The binder covers a largely hydrophobic surface formed by β-strands and adjoining loops, with charged and polar residues at its margins. This surface belongs to a serine/threonine protein kinase from Mycobacterium, and the sequence shown may be a single domain of that protein. All structures and binding effects described here are computed, and none has been measured.

Target: MIGRKTNTTATEVARPPTSGSAVPSAPTTTVAVTAPVPLDGTYRIEIQRSKQTYDYTPTPQPPDVNTWWAFRTSCTPTECLAAATMLDDNDHTQAKTPPVRPFLMQFGEGQWKSRPETVQFPCVGPNGSPSTQATTQLLALRPQPQGDLVGEMVVTVHSNECGQQGAVIRIPAVASRSGDLPPAVTVPDPATIPDTPDTTSTATLTPPTTTAPGPGR

Starting binder: GKEERIERIVEKLKEELEKELGDLLTNNVEFLLWMFLVSVKKYLESVDLTDEEVEEKKKIWKDKFKSVVEYISKNPNSSKYTPRLLQN

Here is the predicted structure of the unmutated complex.
């Protein structure tokens, strides 16, 4: 019982007042401990490339990018997930064609974070030869009192073909709700989207040790 | 000096690629180009190349970058080089 982990209990949890352990769980003082405002409807996400940071800053800076997404949030008692379908740039009442894989965000520690995405970048290695390097990319957005969200797209180089392993690029991002869910757009239930996008290799059976030692041969 | 020469080389390479790519220069391709040029600059800082050697390397570098852009244009559903947040 107690813990101070109760986000729903109005009274002391199943434990009696032996809870001198730390933070009180007084219900009247925790009225603001609720789930986040859901991401539901049409959102504009602005990736502010004109403000991105890295060791090298191009001149001129690239322009900001706007994309539009239809979001749907699903919450359980333990987590909130949001899925998004990308909308057409010229008609935000329609899904983008061809479809983009659904975008998934999870709420935690006061912010929405996307599942990291692996993307390759062409580059030039230390010997001058062209190559590619692997990055992971994610979006983190913190809700603001006005209803918009502020955060960053974070790109991390995690391979070293071009001598840049460990480099981090941070691109400011803003998201804002621009309308209701378009009737013609389907957003998948976030709970149905697989949790581990790149661990399909773990679906490989681990057979062999279950093989009984044969009589020989 | 050397820093100014490198900046000039990188800027000229950028301009040449942008011109040669034309309509293929989408938001995503611009981001890839920016990252590519960062790596070119770092390489150039580590070596002392003649103008002739630079022009020979630029040819190879442009071929690589254009091959990636061609892949993207022929594979619009692939996420290999394309983050969803920068799709156009």
């Amino acid at each position: 019982m107690i813990g101070r982990k109760t986000n729903t209990t109005a009274t002391e949890v199943a434990r009696p007042p032996t809870s001198g352990s730390a933070v009180p769980s007084a219900p009247t003082t925790t009225v603001a401990v609720t789930a986040p405002v859901p991401l539901d409807g049409t959102y504009r996400i602005e990736i502010q490339r004109s403000k991105q940071t890295y060791d090298y800053t191009p001149t001129p800076q690239p322009p900001d990018v706007n994309t539009w997404w239809a979001f749907r949030t699903s919450c359980t008692p333990t987590e909130c997930l949001a899925a998004a379908t990308m909308l057409d740039d010229n008609d935000h009442t329609q899904a983008k064609t061809p479809p983009v894989r659904p975008f998934l965000m999870q709420f935690g520690e006061g912010q929405w974070k996307s599942r990291p995405e692996t993307v390759q970048f062409p580059c030039v290695g230390p010997n001058g030869s062209p190559s590619t390097q692997a990055t992971t990319q994610l979006l983190a957005l913190r809700p603001q009192p006005q209803g918009d969200l502020v955060g960053e797209m974070v790109v991390t180089v995690h391979s070293n073909e071009c001598g840049q392993q460990g480099a981090v690029i941070r691109i400011p991002a803003v998201a804002s709700r621009s309308g209701d869910l378009p009737p013609a757009v389907t957003v998948p239930d976030p709970a149905t989207i697989p949790d581990t996008p790149d661990t399909t290799s773990t679906a490989t059976l681990t057979p062999p040790t279950t093989t009984a030692p044969g009589p020989g041969r | 000096g050397k820093e100014e020469r490198i900046e000039r080389i990188v800027e000229k390479l950028k301009e040449e690629l942008e011109k040669e790519l034309g309509d293929l220069l989408t938001n995503n391709v611009e981001f890839l180009l920016w990252m590519f040029l960062v790596s070119v600059k770092k390489y150039l800082e580590s070596v002392d190349l003649t103008d002739e050697e630079v022009e020979e390397k630029k040819k190879i570098w442009k071929d690589k970058f254009k091959s990636v852009v061609e892949y993207i244009s022929k594979n619009p559903n692939s996420s290999k080089y394309t983050p969803r947040l920068l799709q156009n």

The starting design, an 88-residue minibinder, meets the target through its second and third helices and its C-terminal loop. Each mutant is built on, and compared with, the working design, meaning the best so far. Replacements always refer to the binder.

For p.Trp34Gly/p.Trp61His, predicted affinity is essentially unchanged. Glycine in helix 2 gives up the indole's contacts with target Gln52, Tyr54, Pro58 and Ile169. In helix 3, His61 still touches target Val124 and hydrogen-bonds to the Gly128 backbone, and it also reaches Pro130. Neither tryptophan appears indispensable, although the replacements could offset each other. The starting design is retained.

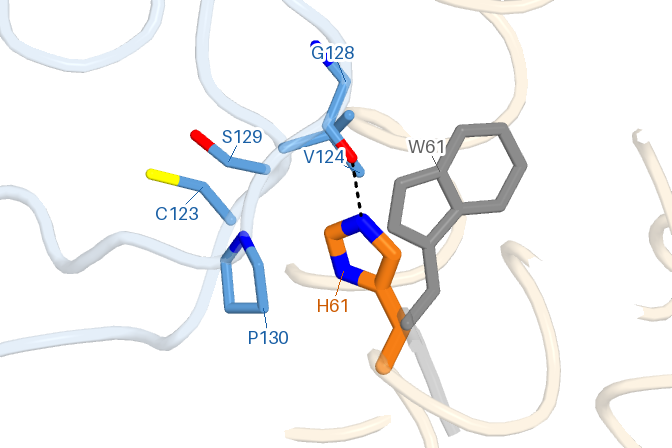
The p.Trp61His replacement near target Val124, Gly128 and Pro130, with the old side chain gray, the new one orange and target residues blue. The close-ups each come from a single predicted structure, whose polar contacts are dashed; only those that persist from model to model count as bonds in the text.

The mutant p.Val38Ile/p.Lys64Phe is expected to bind about as well as the working design. Ile38 keeps target Tyr54 but loses Tyr56. Lys64 touches only target Pro130, whereas Phe64 also covers Pro122 and Ser131. Aromatic rings generally sit well against proline, but the extra coverage brings no net gain here, and the pair is set aside.

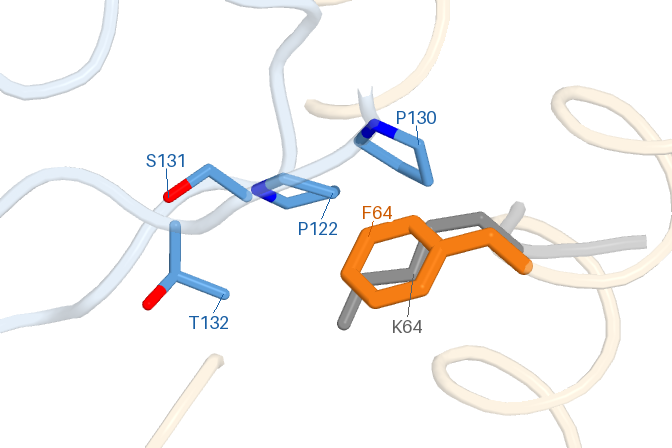
The p.Lys64Phe replacement with target Pro122, Pro130 and Ser131.

The pair p.Glu7Arg/p.Phe36Arg is predicted to destabilize the complex severely. Position 7, in helix 1, has no persistent target contact as either residue. In helix 2, Phe36 lies across target Pro122, Cys123 and Val124, of which arginine retains only Val124. The binder shifts, and its Phe31 leaves target Val155 and Ile171. A charge on this nonpolar stretch is the likelier cause, and the mutant is dropped.

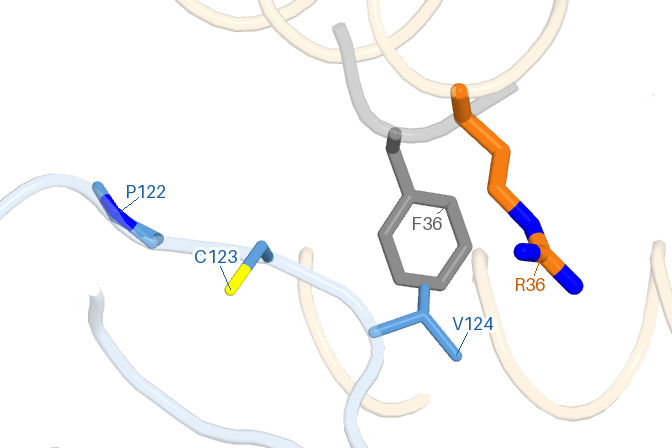
The p.Phe36Arg replacement with target Pro122, Cys123 and Val124.

With p.Met35Phe/p.Lys64Phe, the modelled interaction gets stronger. Phe35 preserves methionine's contacts with target Phe121 and Ile169 and extends to Cys123, Val157 and Gln164, suggesting that a broad, rigid ring fills this hollow more completely. Phe64 again spans target Pro122, Pro130 and Ser131. Its earlier neutral showing points toward position 35, although neither replacement is tested alone. Both enter the working design.

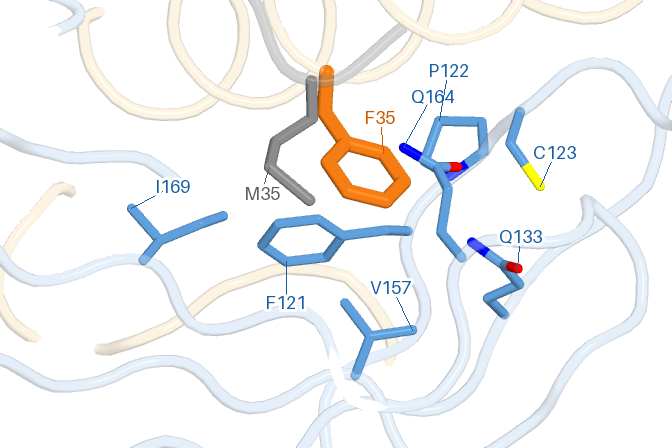
The p.Met35Phe replacement among target Phe121, Cys123, Val157, Gln164 and Ile169.

The mutant p.Trp34Leu/p.Gln87Tyr is expected to be a weaker binder. Leu34 touches target Pro58 in place of Tyr54, Gln61 and Ile169, and the neighboring Phe35 loses target Cys123 and Val157. In the C-terminal loop, Tyr87 trades target Val100 for Met86 and Lys96. Since glycine was tolerated at position 34 in another pairing, reduced size alone is an unconvincing explanation; the tyrosine or the loosened fit of Phe35 may contribute. Neither replacement is kept.

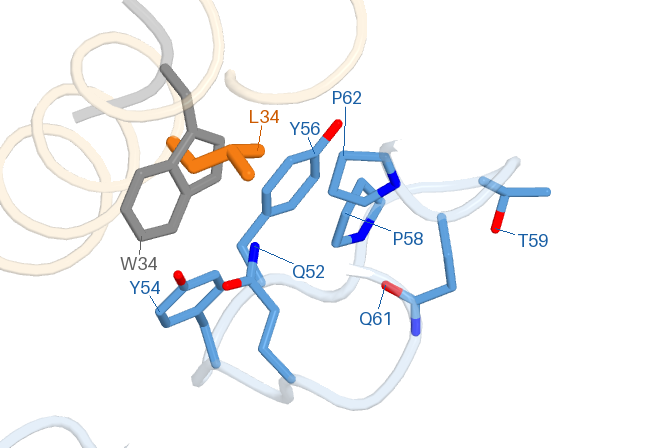
The p.Trp34Leu replacement near target Tyr54, Pro58 and Gln61.

Introducing p.Trp61Asn/p.Ser79Ala leaves the modelled interaction much as it was. Like tryptophan and histidine, Asn61 touches target Val124 and hydrogen-bonds to the Gly128 backbone, so a donor may matter more here than a large ring. Ala79, in the loop, cannot make serine's hydrogen bond to target Arg101, with no evident net cost. The working design stays the same.

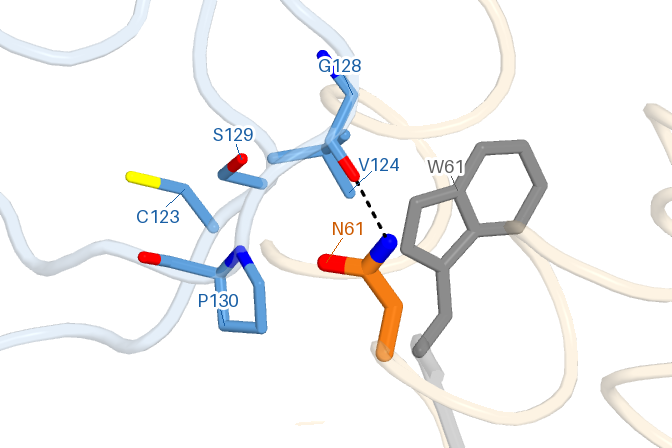
The p.Trp61Asn replacement with target Val124, Gly128 and Pro130.

Predicted affinity for p.Phe35Met/p.Thr82Glu is lower. Restoring methionine preserves contact with target Phe121 and Ile169 but surrenders Cys123, Val157 and Gln164. Loop position 82 only grazes target Val119 as either residue. The result supports a preference for the ring at position 35, though the added negative charge may share responsibility, and Phe35 and Thr82 remain.

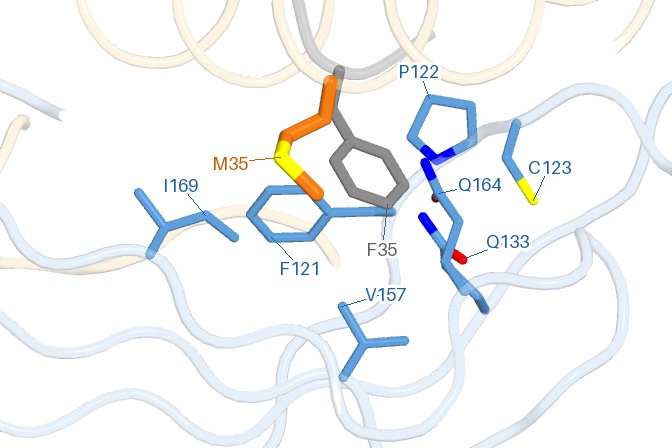
The p.Phe35Met replacement among target Phe121, Cys123, Val157, Gln164 and Ile169.

The combination p.Glu30Ile/p.Phe36Ala is predicted to destabilize the complex. In helix 2, Ile30 rests against target Arg49 but cannot form glutamate's salt bridge with it. Ala36 scarcely reaches the target's Pro122–Val124 stretch, which phenylalanine covers. Lost hydrophobic burial would fit both this result and that with Arg36, although the salt bridge disappears at the same time. The mutant is not adopted.

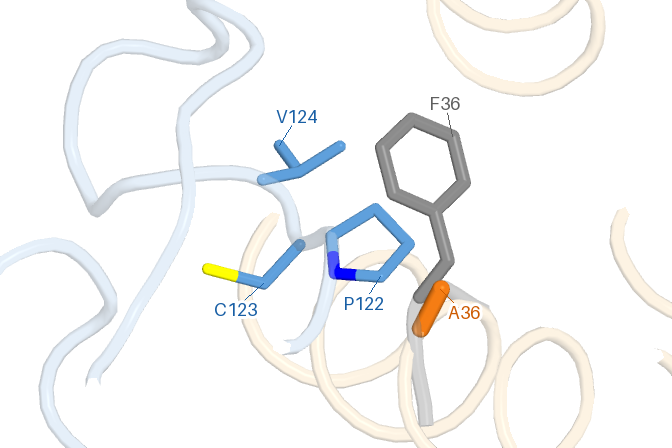
The p.Phe36Ala replacement with target Pro122, Cys123 and Val124.

For p.Glu30Ala/p.Leu32Phe, no appreciable change in affinity is predicted. Alanine also removes the salt bridge to target Arg49, and binder Asn27 loses its backbone hydrogen bond to that residue. Phe32, in helix 2, adds target Val119 to leucine's contacts with Phe121 and Pro122. Unless the ring compensates, the salt bridge contributes little, which implicates Ala36 in the preceding loss. The working design is unaltered.

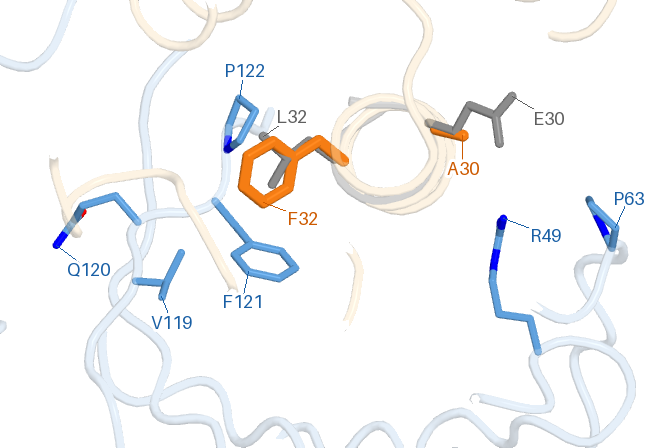
The p.Leu32Phe and p.Glu30Ala replacements near target Arg49, Val119, Phe121 and Pro122.

The mutant p.Tyr43Phe/p.Asn77Ser is predicted neither to stabilize nor to destabilize the complex. Phe43, in helix 2, meets target Val124, Pro126, Asn127 and Gly128 just as tyrosine does, suggesting that the hydroxyl is dispensable. Loop residue Asn77 only brushes target Pro99 and Arg101, and serine makes no lasting contact. Neither replacement is carried forward.

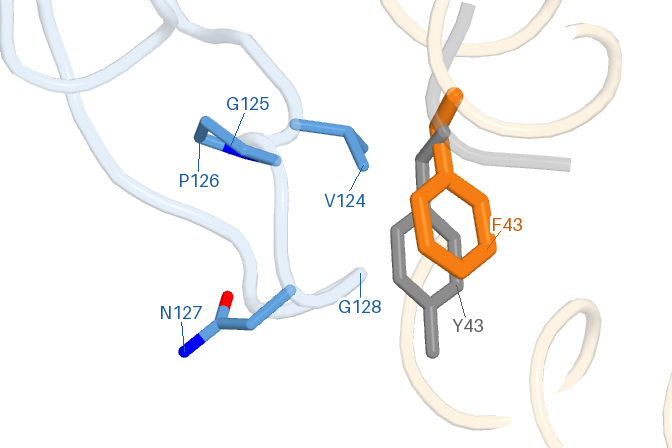
The p.Tyr43Phe replacement beside target Val124, Pro126, Asn127 and Gly128.

With p.Ser39Phe/p.Phe64Asn, the modelled interaction gets much weaker. Ser39, in helix 2, sits against target Cys123 and Val124 and hydrogen-bonds to the Val124 backbone. Phenylalanine forfeits that bond and reaches toward target Gln133 and Gln164, while binder Leu32 loses target Pro122. Asn64 retains only target Pro130. Because the original lysine was similarly limited, bulk and lost hydrogen bonding at position 39 are the more plausible cause. The pair is discarded.

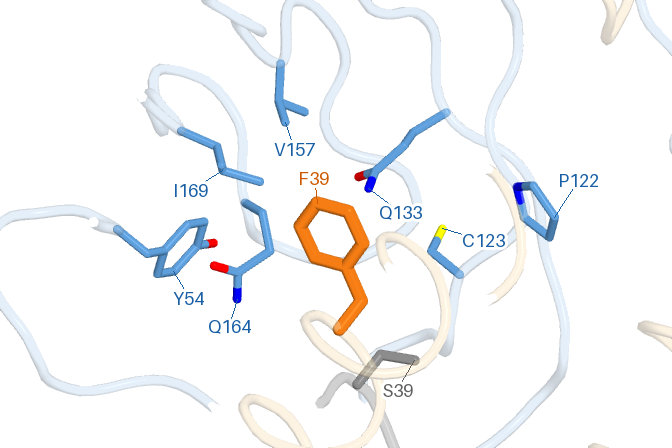
The p.Ser39Phe replacement near target Cys123, Gln133 and Gln164.

The mutant p.Glu30Ser/p.Pro83Leu is expected to be a stronger binder. Ser30 gives up the salt bridge to target Arg49, whose side chain now meets binder Phe31. In the loop, Leu83 keeps proline's contacts with target Gln137 and Met153 and exchanges Val119 for Phe121. The backbone of binder Thr82 gains a hydrogen bond to target Gln137. Replacing the constrained proline may let the loop settle more closely, though serine's share is unresolved. This becomes the working design.

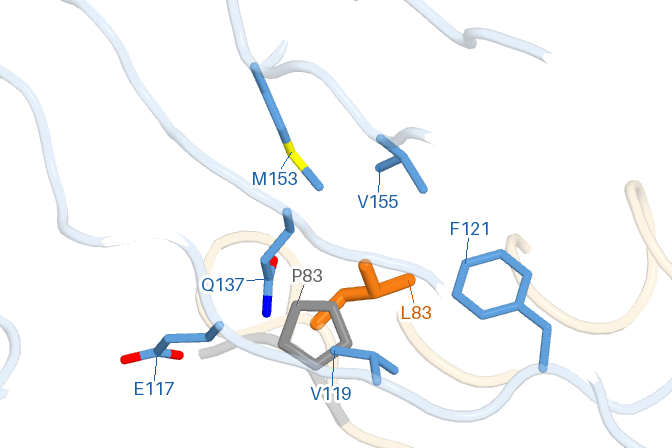
The p.Pro83Leu replacement among target Val119, Phe121, Gln137 and Met153.

Predicted affinity holds roughly steady with p.Pro76Gln/p.Asn77Asp. Gln76 reaches target Pro98, where proline has no stable contact, and Asp77 loses asparagine's faint contact with target Pro99. These loop positions are peripheral, which may explain the indifference, and the working design is retained.

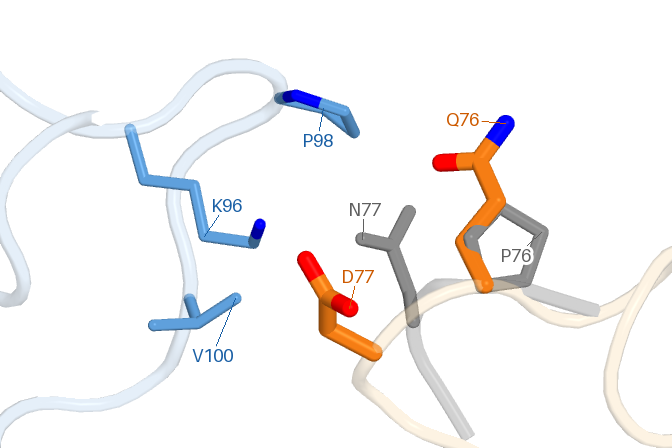
The p.Asn77Asp and p.Pro76Gln replacements near target Lys96, Pro98 and Val100, with the previous binder superposed on the new pose.

For p.Trp34Met/p.Leu85Phe, the modelled interaction is of similar strength. Met34 keeps target Tyr54 but loses Thr59 and Ile169. Leu85 occupies a hydrophobic pocket formed by target Ile45, Ile47, Trp69, Phe103, Leu139 and Met153, and phenylalanine meets all but Ile45. The pocket seems to accept a ring without rewarding it, while binder Arg84 loses some adjacent contacts. The pair is left out.

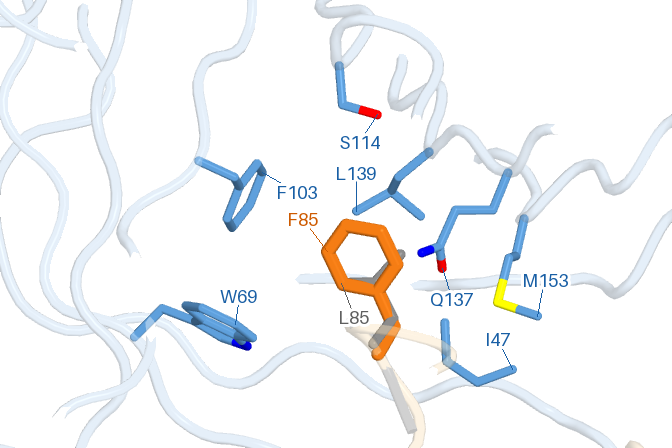
The p.Leu85Phe replacement among target Ile47, Trp69, Phe103, Leu139 and Met153.

Predicted affinity is lower for p.Ser30Tyr/p.Phe31Arg. Tyr30 reaches target Pro62. In helix 2, Phe31 lies among target Arg49, Phe121, Ile169 and Ile171. Arginine keeps Phe121 and hydrogen-bonds to Gln52, but abandons both isoleucines and brings a positive charge close to Arg49. Repulsion and lost burial probably outweigh the new bond, although Tyr30 may also contribute. Neither replacement is kept.

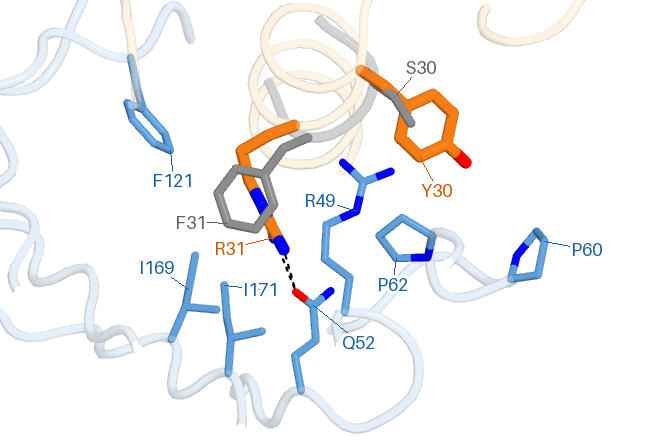
The p.Phe31Arg and p.Ser30Tyr replacements near target Arg49, Gln52, Pro62 and Phe121.

The mutant p.Phe36Leu/p.Leu83Phe is expected to be a comparable binder. Leu36 retains only target Cys123, yet is tolerated in this pairing, perhaps because it remains sizeable and nonpolar, unlike alanine or arginine. Phe83 keeps target Gln137 and Met153 and trades Phe121 for Val119 and Val155. A gain at one site could mask a loss at the other, and the working design stands.

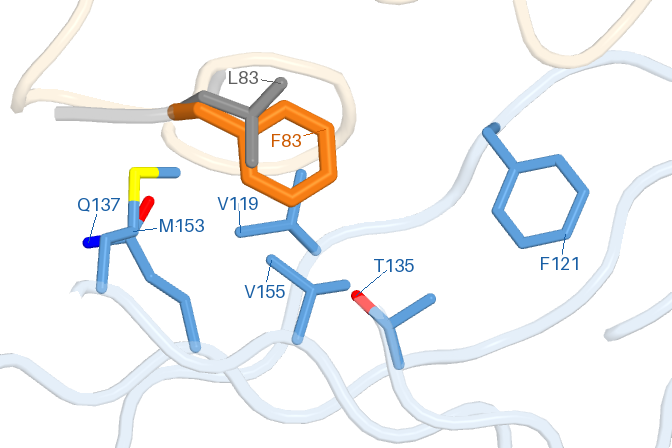
The p.Leu83Phe replacement among target Val119, Gln137, Met153 and Val155.

The best design overall is p.Glu30Ser/p.Met35Phe/p.Lys64Phe/p.Pro83Leu. Its predicted affinity is higher than that of the starting design, and its interface is modelled with confidence.

Final binder: GKEERIERIVEKLKEELEKELGDLLTNNVSFLLWFFLVSVKKYLESVDLTDEEVEEKKKIWKDFFKSVVEYISKNPNSSKYTLRLLQN

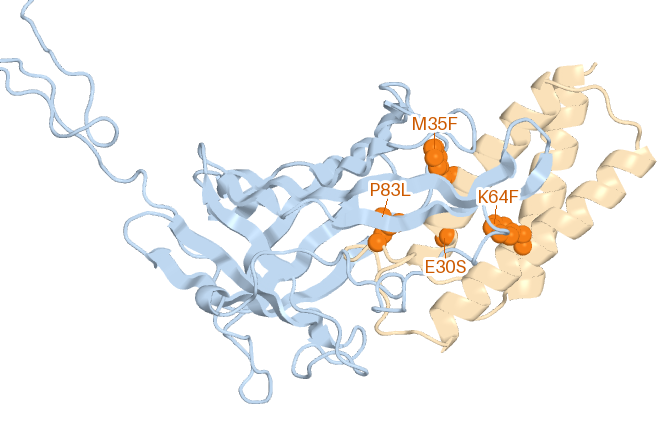
The final complex, with the target pale blue, the binder pale orange and side chains that differ from the start as orange spheres.

The predictions favor a binder that covers the target's Phe121–Val124 stretch and neighboring hydrophobic residues with nonpolar side chains. On helix 2, this means phenylalanine at positions 31 and 35, leucine or phenylalanine at 32 and 36, an aromatic ring at 43, and a small hydrogen-bonding residue such as serine at 39. On helix 3, position 61 accepts varied donors to the target's Gly128 backbone, and Phe64 covers target Pro122 and Pro130, with uncertain benefit of its own.

In the C-terminal loop, the models favor leucine or phenylalanine at 83 and 85, beside target Met153. Binder Arg84, salt-bridged to target Glu117, and Leu86, against target Ile47, Val65 and Met153, also form part of the interface but are never varied. Position 30 does not appear to need a salt bridge, and positions 76 and 77 seem permissive. With the caveat that every replacement is assessed in a pair, the predictions argue against arginine at 31 or 36, alanine at 36 and a bulky ring at 39.